# Shaping a minibinder for a Yersinia DUF3757 protein

The surface this binder covers is a patch of strands and loops, where tyrosines and aliphatic side chains lie alongside glutamines and exposed backbone. It belongs to a DUF3757 domain-containing protein from the Yersinia pseudotuberculosis complex.

Target sequence: MKKSMLFLSLILSAPYIMANELSSCPNKSEISYQQGVYTTPDGKWLGVSVGVENSGDVRHFLYVKYIPYNAFNMDIGRLNNCTYALASGSVDMYFYDERALALEGVFVSLMGHMFWEKTTTSGKESYICTASSVNDCTFTRLDDDVVDDYKNRQ

Starting minibinder, 93 residues: MKILEYKIEILKKEDVDEFLEKFGEKSPRLGALFLKELQKLVPEEELKKLYEEYDVNYIGFSGLVEIDGEKYFVAIVLNKDGSVEARYEKFEE

The two are predicted to dock like this:
């Protein structure tokens, strides 16, 4: 006797289950400074400044940078950092979720996002979004299963 | 991140590069996380006293940390002005 529930469960667990999230860099008003660390209230964005005296409050968003994963270009890559101006210099903010604590950073897709431009940094291809508002520089955070699928195709 | 052990070193400017070169790759990402956890252990007032007592602009922190069951050496140099340089390498058991 066949159990239709088990059969349905196996079909519903097919490899096409994808849970992605539209996202952007934090608004400057969400970023606070304490003892060398910039952070957001949820603790998921962290940064430190390099060579900046009186690191103080964030002034404004500058850009966000993306590094493609191998040959997948805008399909999948690492969100390298969101960068903000300080009174002097800048701070790079990094995203941390459950997986980011394992050092790989957060994987995102730029597919369907309009304001990203290809650029070259130290001979390596990257994409950058420079805008006055973080809401123009959007990206899709990818679920772990989606990321693993891409990695397995390499 | 769980800090398993750490050390504090007082650094002169000429010692900063040598201190950092003892450790593997640059990682501002791990540096930020390590410093956030260190703030729970080393109050800001204690740091201010170290800078003043030794008349230096740099304090080095190095430690053994655990992230998701894996262990790493992490090192940072914290400049009195708030800037940070960070390195890490995987701890081999």
């Amino acid at each position: 006797m066949k159990k239709s529930m088990l059969f349905l469960s196996l079909i519903l667990s097919a490899p096409y289950i994808m849970a992605n999230e539209l996202s952007s860099c934090p608004n400057k008003s969400e970023i606070s400074y304490q003892q060398g660390v910039y952070t957001t209230p949820d603790g998921k964005w962290l940064g430190v400044s390099v060579g900046v005296e009186n690191s103080g409050d964030v002034r404004h968003f500058l850009y966000v940078k993306y590094i493609p994963y191998n040959a997948f270009n805008m399909d999948i890559g690492r969100l390298n950092n969101c960068t903000y101006a300080l009174a002097s210099g800048s701070v790079d903010m990094y995203f941390y979720d459950e997986r980011a604590l394992a050092l790989e950073g957060v994987f995102v897709s730029l597919m369907g996002h309009m304001f990203w431009e290809k650029t070259t940094t130290s001979g390596k291809e990257s994409y950058i979004c420079t805008a006055s508002s973080v809401n123009d520089c959007t990206f899709t955070r990818l679920d772990d299963d989606v990321v693993d699928d891409y990695k397995n195709r390499q | 991140m769980k800090i398993l052990e750490y050390k504090i070193e007082i650094l002169k400017k000429e010692d900063v590069d040598e201190f950092l070169e003892k450790f593997g790759e640059k990682s501002p990402r791990l540096g930020a996380l390590f410093l956030k956890e260190l703030q729970k252990l080393v109050p800001e007032e204690e740091l201010k006293k170290l800078y003043e007592e030794y008349d230096v602009n740099y304090i080095g922190f190095s430690g053994l940390v655990e992230i998701d069951g894996e262990k790493y050496f992490v090192a940072i140099v914290l400049n009195k002005d708030g800037s940070v340089e960070a390195r890490y390498e995987k701890f081999e058991e």

Every structure and binding outcome here comes from a computer prediction, with nothing measured at the bench. Each variant is made from the running best, initially the starting design, and compared with it.

## p.Arg29Ile

Problem: Does the binder bind better with p.Arg29Ile, in its second helix?

Solution: No, predicted binding is worse. Arg29 lies against target Tyr94 and Tyr96, hydrogen-bonds to the Phe95 backbone, and bonds to Tyr96 through its own backbone. With isoleucine, the binder cannot be placed reliably, so we can only suspect that arginine's reach and polar tip are missed.

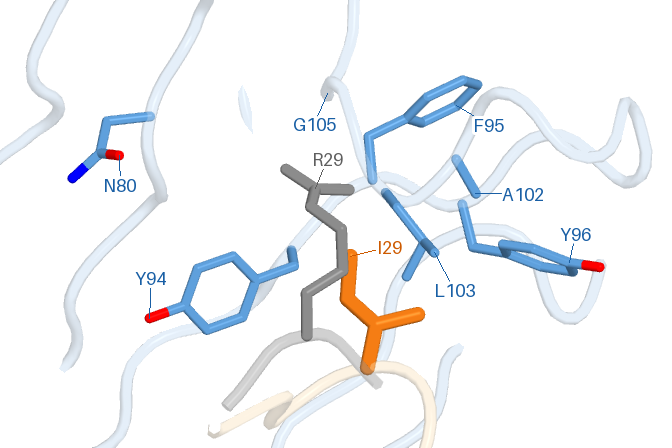
Binder p.Arg29Ile near target Tyr94, Phe95 and Tyr96, with the old side chain gray, the new one orange and target residues blue. Dashes in these pictures mark polar contacts in a single prediction; the description keeps to bonds found in a majority of the models.

## p.Pro28Asn

Problem: Does p.Pro28Asn, next door, weaken or strengthen the grip?

Solution: It strengthens the predicted grip, and we keep it. Proline touches target Tyr94, whereas asparagine reaches Val48 too. That broader contact may explain the gain, as may freeing the helix backbone from proline's ring.

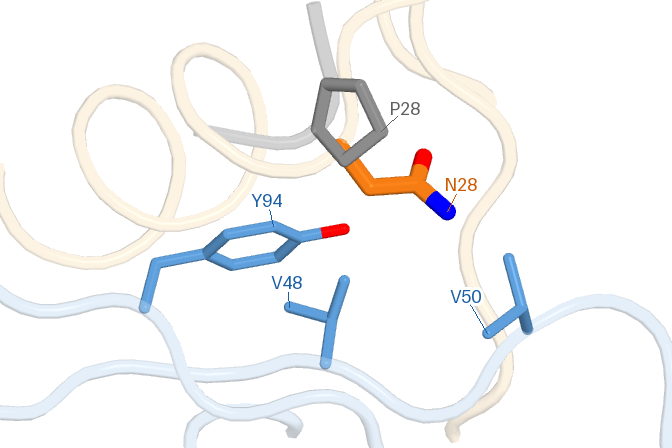
Binder p.Pro28Asn with target Val48, Val50 and Tyr94.

## p.Leu30Tyr

Problem: Can you tell me whether p.Leu30Tyr, also in helix 2, affects binding?

Solution: It seems to: modelled binding weakens. Either side chain meets target Leu103, and binder Arg29 even gains a hydrogen bond to the target's Asn80 backbone. The contacts leave the decline unexplained, and leucine stays.

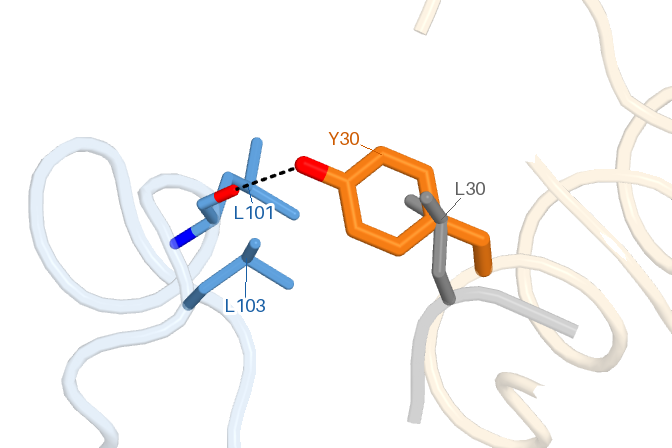
Binder p.Leu30Tyr beside target Leu101 and Leu103.

## p.Gln39Asn

Problem: A colleague thinks p.Gln39Asn, further along helix 2, binds more poorly than the running best. Do you agree?

Solution: No, it is predicted to bind more strongly, and it carries forward. Glutamine hydrogen-bonds to the backbones of target Gln34 and Gln35. Asparagine gives up Gln34 but bonds to both the backbone and side chain of Gln35, suggesting that the shorter amide fits this spot better.

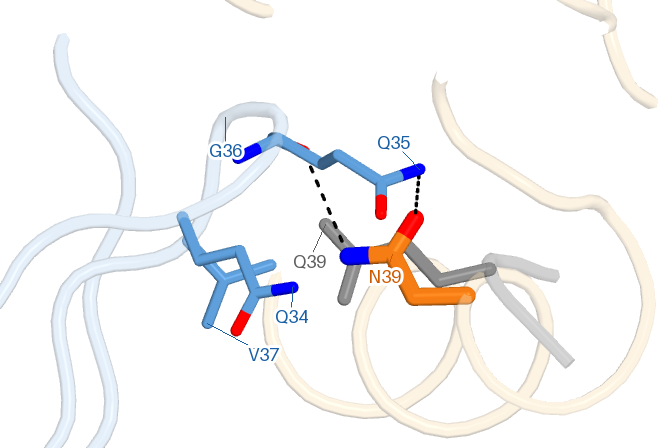
Binder p.Gln39Asn with target Gln34 through Val37.

## p.Asp81Ser/p.Ser83Ala

Problem: Does p.Asp81Ser/p.Ser83Ala, in a loop and the adjoining fourth strand, compromise binding?

Solution: Yes, computed binding suffers, and neither edit is kept. Ser81 removes a negative charge near target Glu53 and adds a backbone hydrogen bond to Tyr33. Ala83 trades target Val52 for Val48 and bonds through its backbone to Ser49. However, binder Val84 loses those same partners, Val48 and Ser49, and binder Tyr88 leaves target Leu103. These losses may outweigh the gains, though we cannot blame either edit alone.

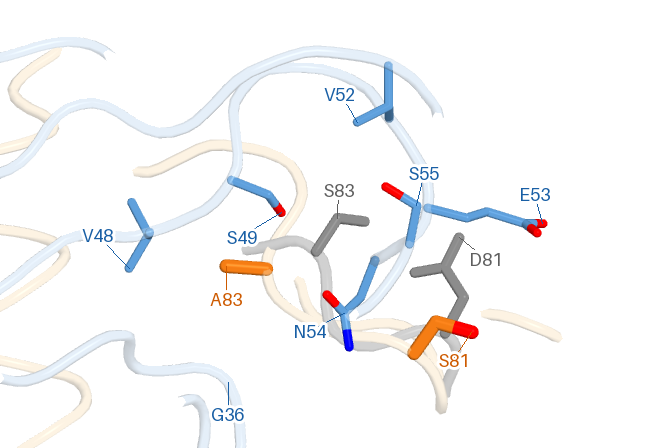
Binder p.Asp81Ser/p.Ser83Ala near target Val48, Ser49, Val52 and Glu53.

## p.Glu44Leu

Problem: Would p.Glu44Leu, in helix 3, hurt how the binder sticks?

Solution: Yes, it is predicted to hurt, so glutamate remains. Both residues rest against target Gln35, and the contacts offer no clear cause. Perhaps a greasy leucine is a poorer neighbour for that polar amide.

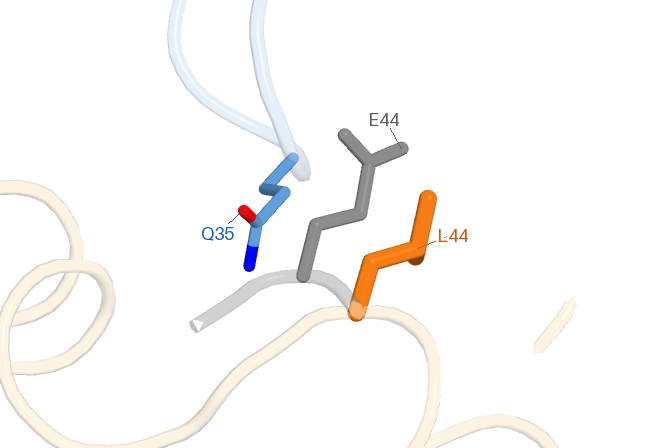
Binder p.Glu44Leu beside target Gln35.

## p.Asn28Ile

Problem: Does the binder hold on better with p.Asn28Ile?

Solution: No, its modelled hold is worse, and Asn28 stays. Isoleucine retains target Val48 but loses Tyr94, while binder Ala32 loses target Leu46. New contacts around target Gln34 and Gln35 apparently fail to compensate. Unlike proline or isoleucine, asparagine spans both Val48 and Tyr94, which may be its advantage.

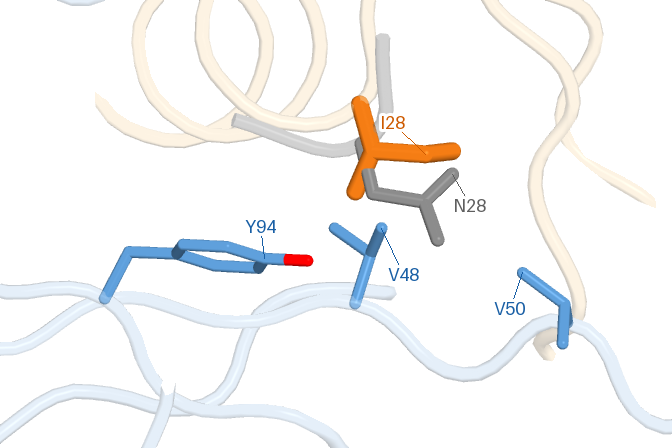
Binder p.Asn28Ile with target Val48, Val50 and Tyr94.

## p.Arg29Ala

Problem: Would you say p.Arg29Ala weakens or strengthens the grip?

Solution: It weakens the predicted grip and is set aside. Alanine touches target Tyr94 and Ala102 but forfeits the Tyr96 contacts and the bond to the Phe95 backbone. Contacts again appear around target Gln34 and Gln35, yet a methyl group seems unable to stand in for a long hydrogen-bond donor.

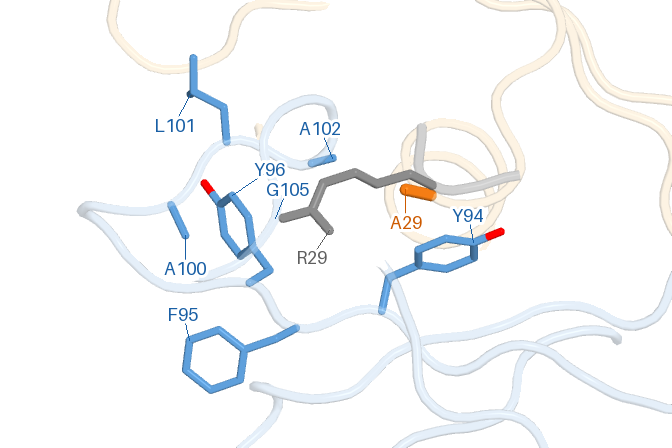
Binder p.Arg29Ala near target Tyr94, Phe95, Tyr96 and Ala102.

## p.Asn39Arg

Problem: Does p.Asn39Arg make any difference to binding?

Solution: It seems to: predicted binding weakens greatly, so we retain asparagine. Arginine merely grazes target Gln35, Gly36 and Val37, without the hydrogen bonds to Gln35. Binder Asn28 also loses target Tyr94, Asp81 loses Glu53, and Val84 loses its backbone bond with Ser49. Arginine is probably too long for a site that suits a short amide.

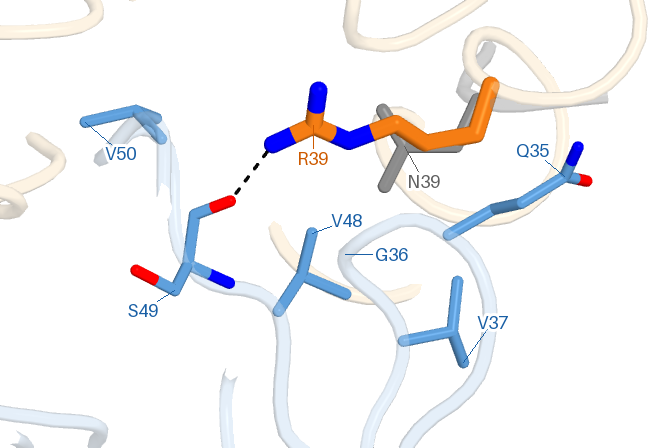
Binder p.Asn39Arg near target Gln35, Gly36 and Val37, with the old binder overlaid on the new pose.

## p.Lys36Ser/p.Ile76Val

Problem: Is it true, as my colleague suspects, that p.Lys36Ser/p.Ile76Val, in helix 2 and strand 3, binds more poorly?

Solution: No, it is computed to bind more strongly and becomes the running best. Ser36 keeps lysine's contact with target Leu46 and adds Val37, while position 76 has no lasting target contact before or after. Binder Asn39 bonds to the target's Gln34 backbone, and binder Glu44 and Leu47 add contacts with Gln35, although Tyr88 leaves target Leu103. A smaller residue at 36 may let the helix settle closer, but we cannot divide the credit between the edits.

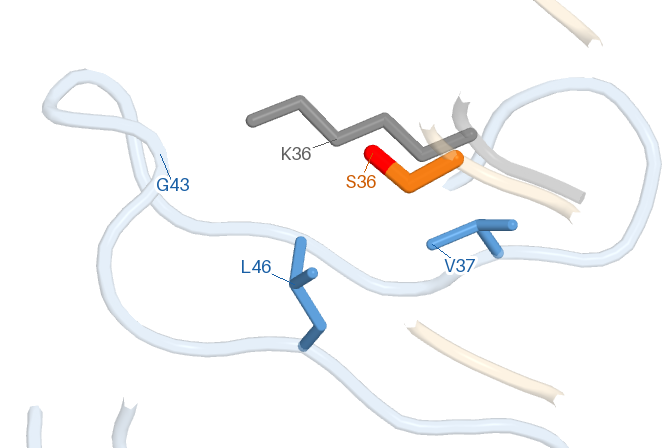
Binder p.Lys36Ser with target Val37, Gly43 and Leu46.

## p.Arg29Met

Problem: Does p.Arg29Met compromise binding relative to the running best?

Solution: Yes, predicted binding falls, and arginine stays. By now Arg29 lies against target Tyr94, Tyr96, Ala102 and Leu103, and hydrogen-bonds to the backbones of Phe95, Leu101 and Ala102. Methionine preserves most of that packing but none of the bonds, suggesting that length alone is insufficient.

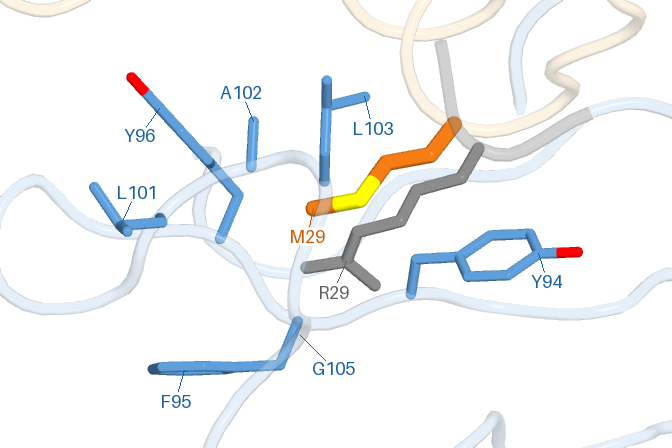
Binder p.Arg29Met among target Tyr94, Phe95, Tyr96, Leu101 and Ala102.

## p.Arg29Ile in the current running best

Problem: Would p.Arg29Ile hurt in this changed setting?

Solution: Yes, it is expected to hurt, and we discard it. This time we can inspect a pose: isoleucine touches target Tyr94 and Leu103 but makes none of arginine's hydrogen bonds. As with methionine, binder Ser36 loses target Leu46 and binder Ile67 loses target Ala102. Arginine may therefore help seat the wider interface.

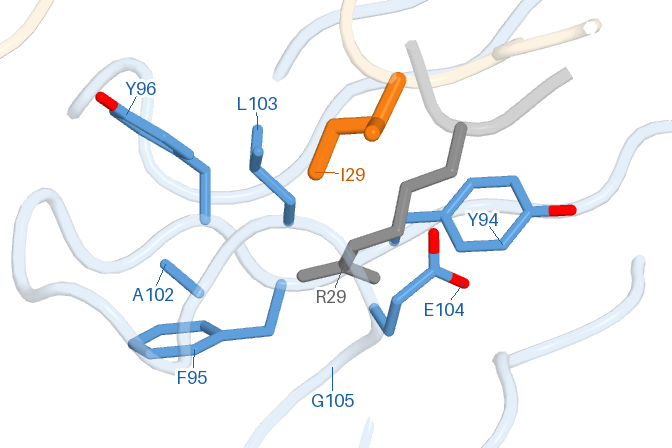
Binder p.Arg29Ile near target Tyr94, Tyr96, Ala102 and Leu103.

## p.Gly82Glu

Problem: Is binding better with p.Gly82Glu, in strand 4?

Solution: No, it is predicted to be far worse, so glycine remains. Gly82 only brushes target Tyr33, Gly36 and Ser49, and glutamate scarcely reaches Val50. The binder shifts, separating its Asn28, Arg29 and Leu35 from target Val48, Leu103 and Gly36, respectively, though other contacts form. Glycine's small size or backbone freedom may be what permits the original fit.

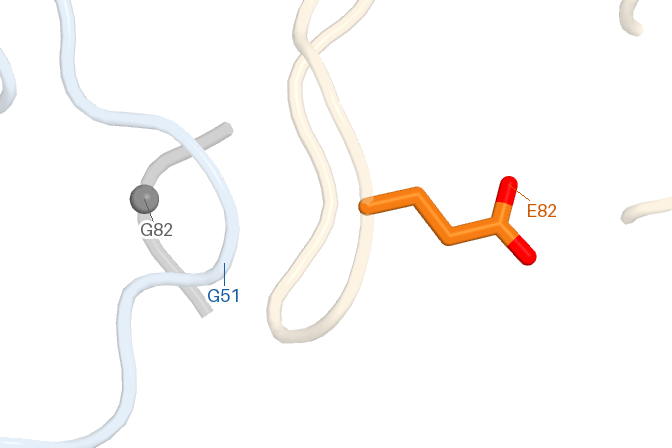
Binder p.Gly82Glu near target Gly51, with the old binder overlaid on the new pose.

## p.Leu41Lys/p.Asn79Met

Problem: Does p.Leu41Lys/p.Asn79Met, in helix 2 and strand 3, loosen or tighten the grip?

Solution: It loosens the modelled grip, and both edits are dropped. Neither position consistently touches the target, before or after. Binder Tyr51 gains contacts with target Gln35, but Arg29 loses target Leu103, Ser36 loses Val37, and Asn39 loses its bond to the Gln34 backbone. The effect looks indirect, and either edit could contribute.

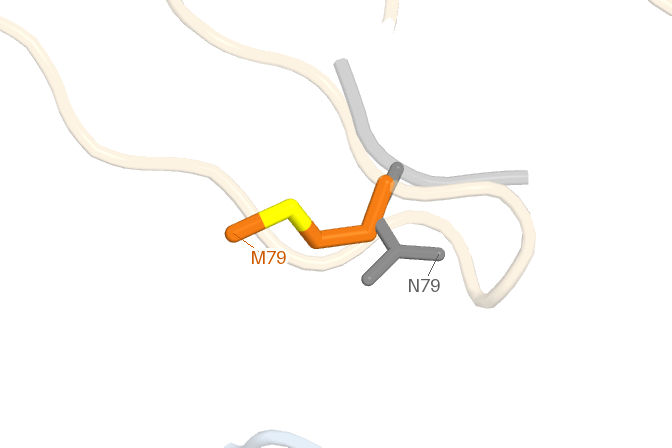
Binder p.Asn79Met, with no target residue near enough to draw.

## p.Val84Leu

Problem: Can you say whether p.Val84Leu, in strand 4, affects binding?

Solution: It seems to: computed binding weakens, and valine stays. Val84 nestles against target Gly36 and Val48 and pairs backbone to backbone with Ser49. Leucine only skims Val48, and the binder moves, rearranging the contacts of helix 2. Valine's compact, strand-favoring shape probably supports that backbone pairing.

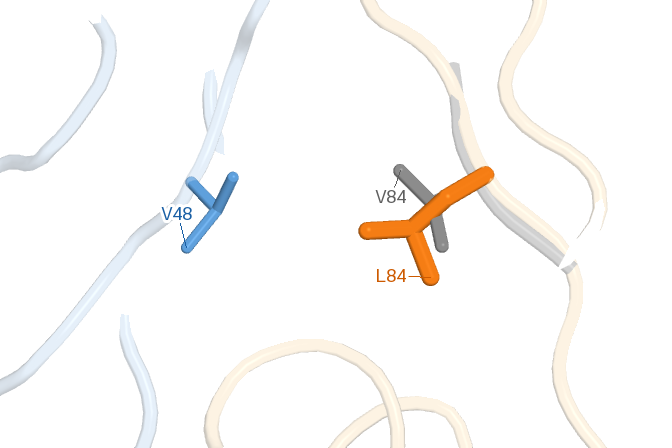
Binder p.Val84Leu near target Val48, with the old binder overlaid on the new pose.

## What this target wants

The overall best design carries p.Pro28Asn/p.Lys36Ser/p.Gln39Asn/p.Ile76Val. It is predicted to bind far better than the start, with a confidently modelled interface.

Final sequence: MKILEYKIEILKKEDVDEFLEKFGEKSNRLGALFLSELNKLVPEEELKKLYEEYDVNYIGFSGLVEIDGEKYFVAVVLNKDGSVEARYEKFEE

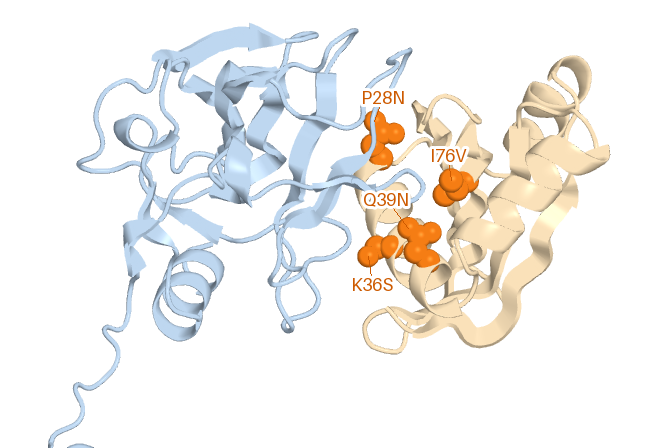
The whole final complex, with the target pale blue, the binder pale orange and side chains that differ from the start as orange spheres.

The predictions favor an interface carried by binder helix 2. Position 29 wants arginine, which packs against the target's tyrosines while donating hydrogen bonds to its backbone. Asparagine suits position 28, spanning target Val48 and Tyr94, and position 39, bonding to target Gln34 and Gln35. Leucine is preferred to tyrosine at 30, against target Leu103. Serine at 36 is favored together with valine at 76, their separate effects being unknown.

Beyond that helix, the predictions favor glutamate over leucine at binder position 44, glycine at 82, and valine at 84, paired with the backbone of target Ser49. They argue against nonpolar replacements for Arg29, a longer side chain at 84, and especially the larger, charged residues tried at 39 and 82.